Q: What is the target?

A: It is a DUF4878 domain-containing protein from Gemmatimonadota, possibly just one domain of it. The site combines a largely hydrophobic helical surface with neighbouring strands and loops.

Q: Here is the target: MRISVTVALLLAACGGGSNLGTAAPVASSAQALREFMKAAADSSISRMAELWGTSHGPAGATRNPADFEKRLILIQTYLRADSTKVVSDIGVPGEEDQRRLQVAIYRMGCMKQVPALMLRLKNGGWIVNNIELASAGNPARPCEES

And here is the starting antibody Fv: VH: QVQLQESGPGLVAPSQSLSITCTVSGFLLTIHTINWVRQPPGKGLEWLGMIRLFDETAYNSALKSRLSISKDNSKSQVFLKMNSLHTDDTARYYCARQLNFALDYWGQGTTLTVSS VL: DIVLTQSPASLSASVGETVTITCRASGNIHNELAWYQQKQGKSPQLLVYYASNLADGVPSRFSGSGSGTQYSLKINSLQPEDFGSYYCQHFFSIPYTFGGGTKLEIK

Predicted complex (target, then binder):
């Protein structure tokens, strides 16, 4: 006989509060970015929403802004790739919860380097806070030099 | 063609609030960060703040309590609001697009004069 | 906050000369530095991004260099259209501060 005790966690979200959600935290910034890029390649918008957000929490948990899924679909369109590789990972002085990464994306044998800003949440999990999408180039013409 | 254009009130009295609109075309606010920069007459450039893809903002620390940046992606508009104006807020205000660790396109700017 | 110190604050030079403008950061900015030209009464225009890459349409007589905390903009064989003000800006950490500017004048 198993006795299951479910502890309901009440998250008070009031006036710009935080919601970290229930997804397992990813302990490495580079691994979080790799998992985000894999989610984009797999067209898993729900997984992308667990790995993208702000200091208030992942977009899938906070549900802010209201159209976050539409915005993640656009990000997925720019970032989906045949393969990816994290090529740099540097700290931000005075900001121990931030790291600046670059990811190389490969499409049709051509490469683009895309800067990313990673953020560590209070639960120790890393998420993507920003990506310079325009550095990925035109997804319809991945080998175009701009 | 990538374009940014600022529009604002021109002349405002001290202690009042400012709202400047940046209207963009030729690119999407959903994939580009927009920055605000000002330049007092005869002086250098001062970074004010920015707004990212998911509406996250950051501000110049000296002005942070008085600034608010927002956007409407569907209207291709970015808004700068500044409260509690002083005469030393007189400047030309620019919006600019961020790409590759640079501001690659700038609006022509709009002049704000803060005077009684 | 990372402070950018430009030098010189002003510079007089003749057409055909070569000039160098420097930008020093108070901390490592990892080449995340841009250079802008501003002609009087006009908006700034991008010259160089990521320390050394020329923006589209910028003449090859312009070049950027540097790393870490020290960066330079070099203008070979000055032309009449090159006179104006020059600014550096970093993008490594918030706030994205500008240097104080360098005014380049005709001698």

How are replacements judged?

A: Each variant is compared with the reference, the best design so far. All structures and effects on binding are computed, not measured. Numbering runs sequentially along each chain, and binder residues carry VH or VL.

Q: The first round is VH E56D, in CDR-H2. The glutamate rests on target T54 and hydrogen-bonds to N129. What does shortening it do?

A: Predicted affinity rises, and this becomes the reference. Aspartate keeps both contacts, so they don't explain the gain, though a shorter side chain may be easier to hold in place.

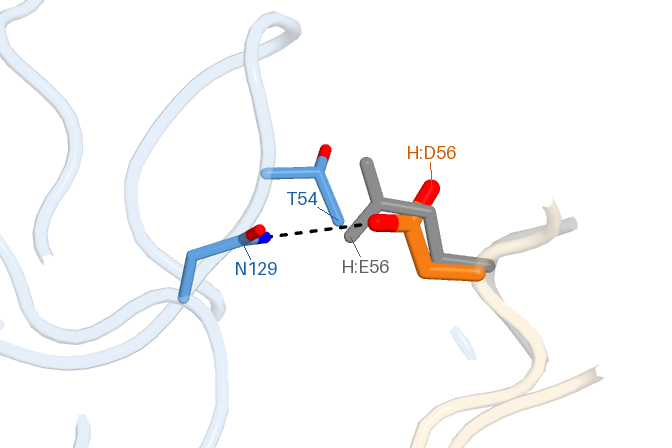
VH E56D beside target T54 and N129, with the old side chain gray, the new one orange and target residues blue. Each close-up shows one of several predicted models, with close polar atoms joined by dashes; the discussion ignores those that don't recur across predictions.

Q: Next is VH N100Q, in CDR-H3, where the backbone hydrogen-bonds to target E132.

A: Predicted affinity holds about level, so VH N100 stays. The bond survives, probably because it doesn't involve the side chain.

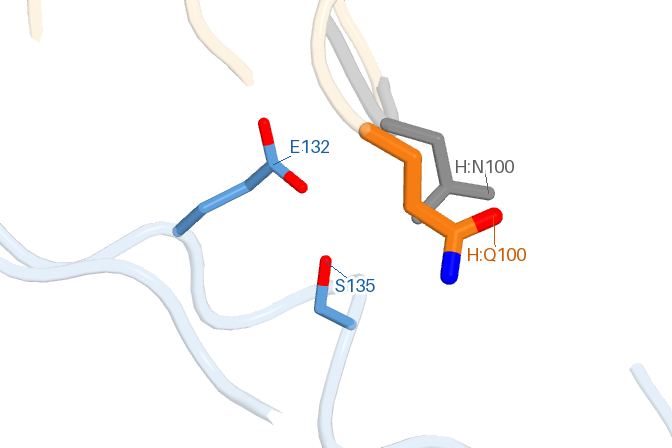
VH N100Q near target E132 and S135.

Q: What about VH L53K with VH L99I? The first leucine touches target L133 and has a backbone bond to R71; the second lies against E132 and A134.

A: The pair scores far below the reference, and no reliable pose emerges. Lysine may be unwelcome on a hydrophobic surface, but the replacements can't be separated.

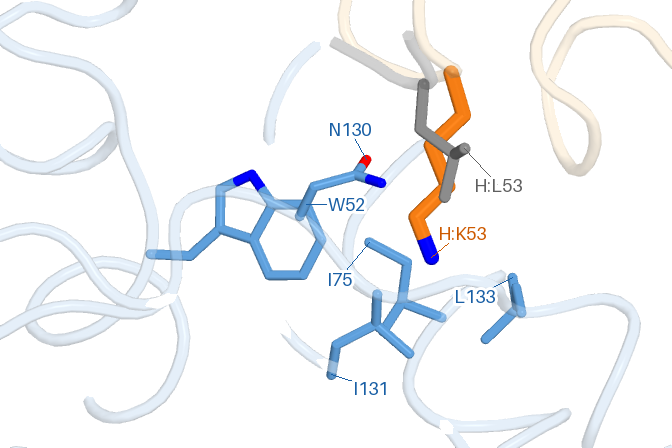
VH L53K, laid onto the earlier pose, near target W52, I75 and L133.

Q: VH R52E reverses a charge in CDR-H2, where the arginine lies against target N130.

A: Predicted affinity falls sharply. Glutamate only grazes target S4 and N130, and the binder shifts, losing contacts that include the VH L53 backbone bond to target R71. An acid may sit badly in a loop already carrying VH D55 and D56.

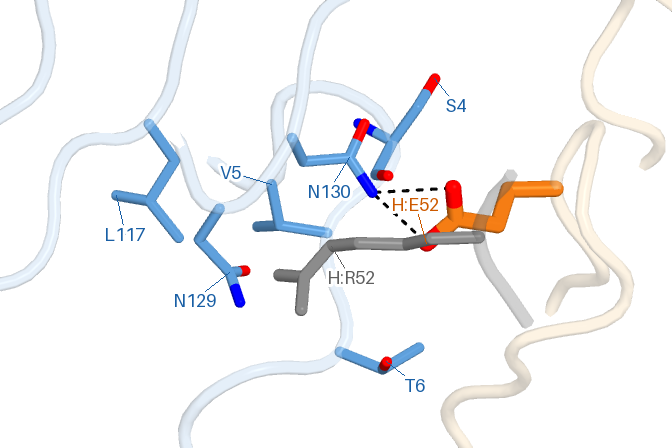
VH R52E near target S4, N129 and N130.

Q: Now VH L53I with VH F54L. The leucine meets target R71 and L133, while the phenylalanine nestles among target W52, P65, F68, R71, L72 and I75.

A: This is expected to hurt. Isoleucine keeps the backbone bond but loses target L133, and the new leucine reaches only target W52, G53 and P65. The pocket probably ends up underfilled, though either replacement could contribute.

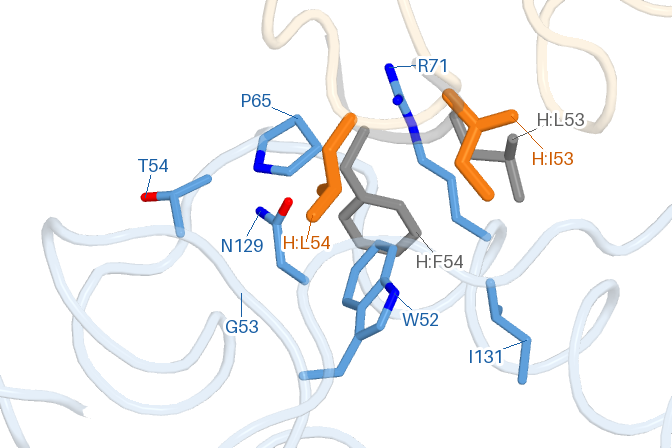
VH L53I and VH F54L near target W52, G53, P65 and R71.

Q: And VH R52D with VH L99K, replacing the arginine at target N130 and the leucine at E132 and A134?

A: The variant scores far below the reference, without a dependable pose. That fits the earlier trouble with an acid at VH 52, but the lysine may also be responsible.

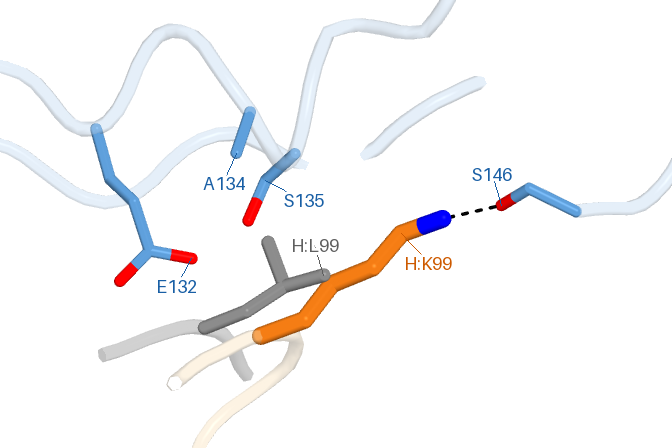
VH L99K near target E132, A134 and S135.

Q: VH D55M comes with VH F101V. The aspartate forms a salt bridge with target R71, and the phenylalanine, in CDR-H3, rests on target P115.

A: Predicted affinity falls steeply, and the binder's placement is uncertain. Methionine cannot form the salt bridge and valine may be too short for the proline, but their shares are unknown.

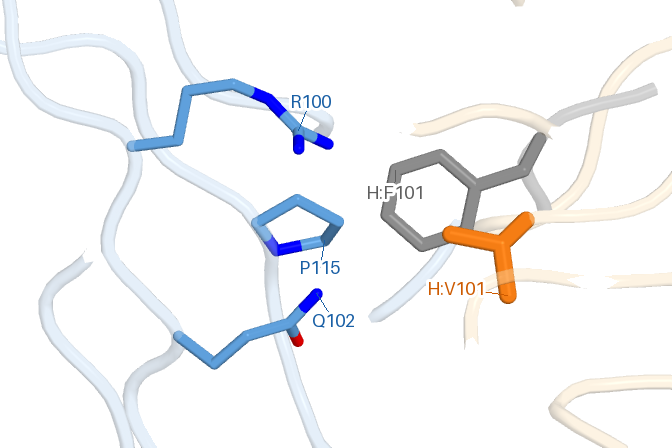
VH F101V near target R100, Q102 and P115.

Q: What of VH T30L, in CDR-H1, where threonine touches target L74?

A: It scores about even with the reference and isn't kept. Leucine reaches target R71 as well as L74, but the extra contact brings no clear predicted benefit.

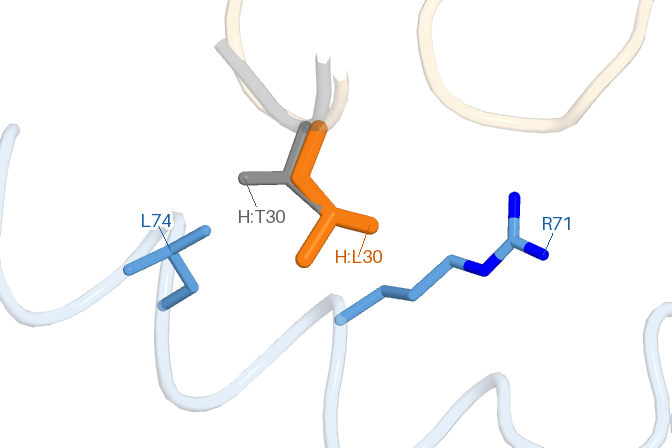
VH T30L beside target R71 and L74.

Q: VH F54T puts a small polar residue in place of the ring between target W52 and the helical residues around I75.

A: It is expected to hurt badly. The binder adopts a different pose, with threonine just brushing target R100 and Q102. As a lone replacement, it suggests that the ring anchors the interface.

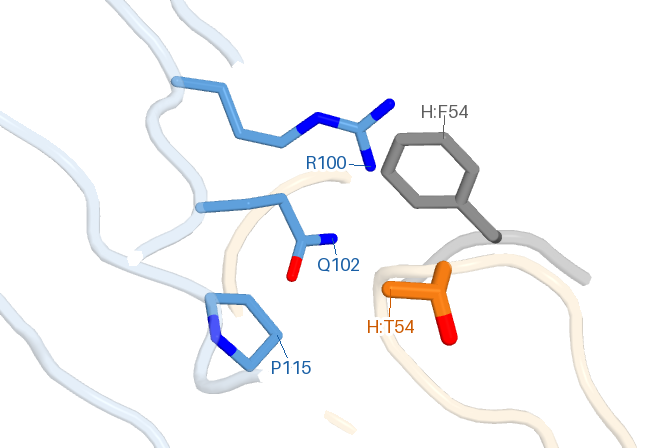
VH F54T, with the old binder laid onto the new pose, near target R100, Q102 and P115.

Q: Then VH F54Y with VH F101W, enlarging the ring in that pocket and the one on target P115?

A: Together they score far below the reference. Tyrosine keeps target W52 and I75 and bonds to the I131 backbone, but leaves P65, F68 and L72. Tryptophan touches target Q102 and P115. The hydroxyl may draw the ring out of position, though tryptophan's bulk could matter too.

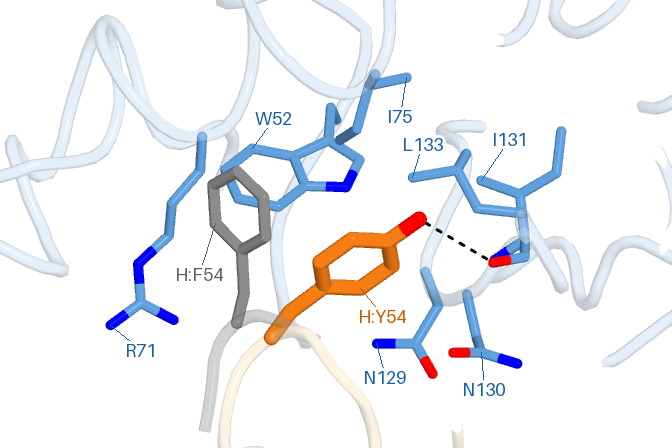
VH F54Y among target W52, R71, I75 and I131.

Q: How does VH F101Y fare, adding a hydroxyl to the ring on target P115?

A: Predicted affinity is essentially unchanged, and the reference stands. Tyrosine keeps the proline contact and hydrogen-bonds to target Q102, perhaps merely trading a bond to water for one to protein.

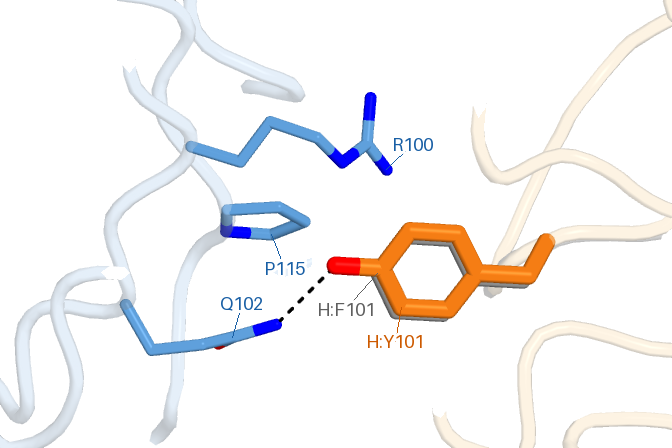
VH F101Y beside target Q102 and P115.

Q: VL F92Q is in CDR-L3. The phenylalanine lies against target I90, P93 and R100, with a backbone bond to R100.

A: Predicted affinity falls. Glutamine retains target P93 and the backbone bond, and adds a bond to the G91 backbone. That apparently doesn't repay the packing lost on target I90 and R100.

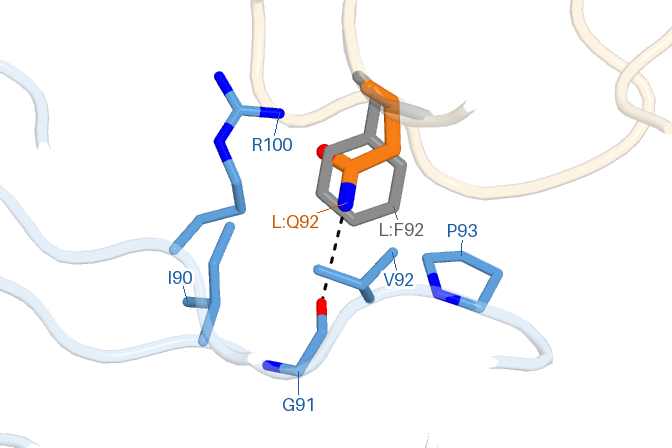
VL F92Q near target I90, G91, P93 and R100.

Q: VH F101L swaps the ring on target P115 for a branched hydrocarbon.

A: This is expected to help, and it joins VH E56D in the reference. Leucine still touches target P115, and its backbone now bonds to E132. VH N100 gains a bond to target S135 and VH I31 reaches target A134, although VH D56 loses its contacts. The smaller side chain may let CDR-H3 settle closer.

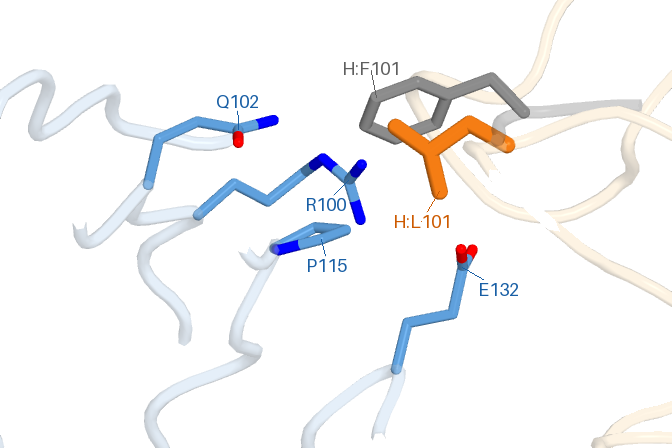
VH F101L near target P115 and E132.

Q: Consider VH T30I with VH R52K. The threonine touches target L74, and the arginine target N130.

A: The pair scores above the reference, and both are carried forward. Isoleucine touches target R71 and L74, while lysine keeps N130 and bonds to N129. VH T33 and the VH L53 backbone gain bonds to target N130, and VH L53 reaches target W52, though VH I31 loses target A134. A slimmer cation may allow a closer fit, but neither replacement can be credited alone.

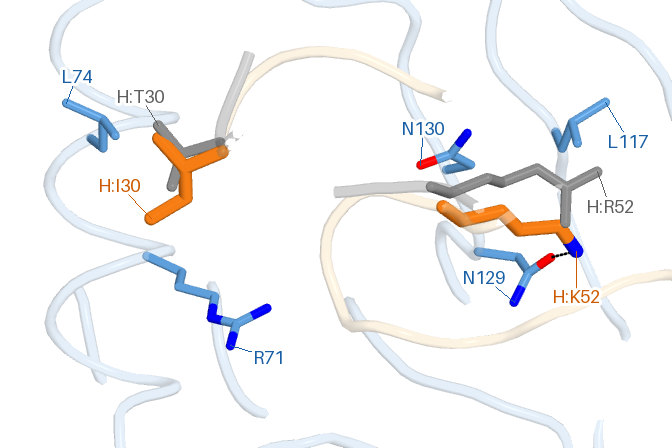
VH T30I and VH R52K near target R71, L74, N129 and N130.

Q: What about VH D55M by itself, replacing the salt-bridge partner of target R71?

A: Predicted affinity falls, so aspartate stays. Methionine hardly meets target R71, VH I30 loses it too, and VH L53 gives up its new contacts. The salt bridge probably steadies this whole region.

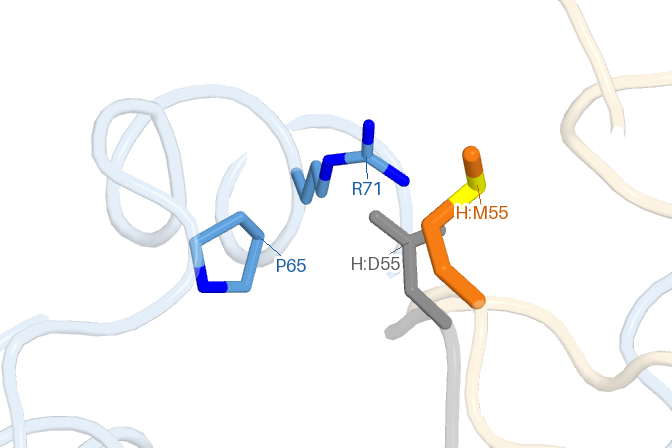
VH D55M near target P65 and R71.

Q: Which design comes out best overall?

A: The one with VH T30I, R52K, E56D and F101L. It scores far above the start, with a confidently modelled interface in which VH D56 again meets target T54 and N129.

Its sequence is: VH: QVQLQESGPGLVAPSQSLSITCTVSGFLLIIHTINWVRQPPGKGLEWLGMIKLFDDTAYNSALKSRLSISKDNSKSQVFLKMNSLHTDDTARYYCARQLNLALDYWGQGTTLTVSS VL: DIVLTQSPASLSASVGETVTITCRASGNIHNELAWYQQKQGKSPQLLVYYASNLADGVPSRFSGSGSGTQYSLKINSLQPEDFGSYYCQHFFSIPYTFGGGTKLEIK

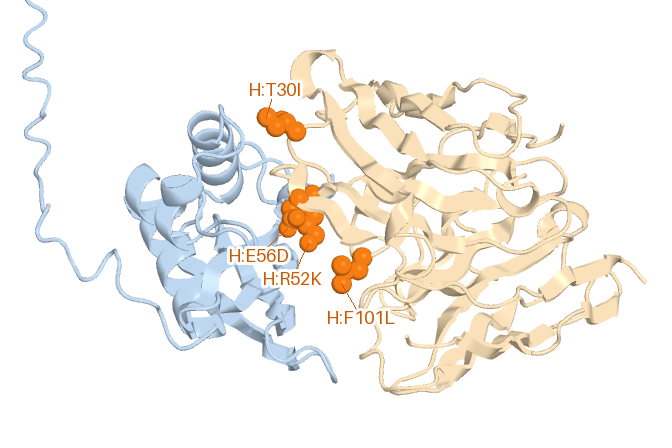
The final complex, target pale blue and binder pale orange, with side chains that differ from the start as orange spheres.

Q: So what does this target want from a binder?

A: The predictions favor hydrophobic anchors with well-placed charges beside them. VH F54 fills the pocket around target W52, F68 and I75, flanked by VH L53 and by VH D55, which pairs with target R71. VH I30 and I31 cover target L74. Near target N129 and N130, the preference is a positive residue at VH 52 and a short acid at VH 56. Leucine at VH 101 suits target P115, with the CDR-H3 backbone bonding to E132. VL F92 covers target I90 and P93, while VL E32 pairs with target R100.

They disfavor an acid at VH 52, loss of the VH 55 charge, and smaller or polar substitutes for VH F54 or VL F92. An added hydrogen bond is not expected to be enough by itself, especially when it costs hydrophobic packing.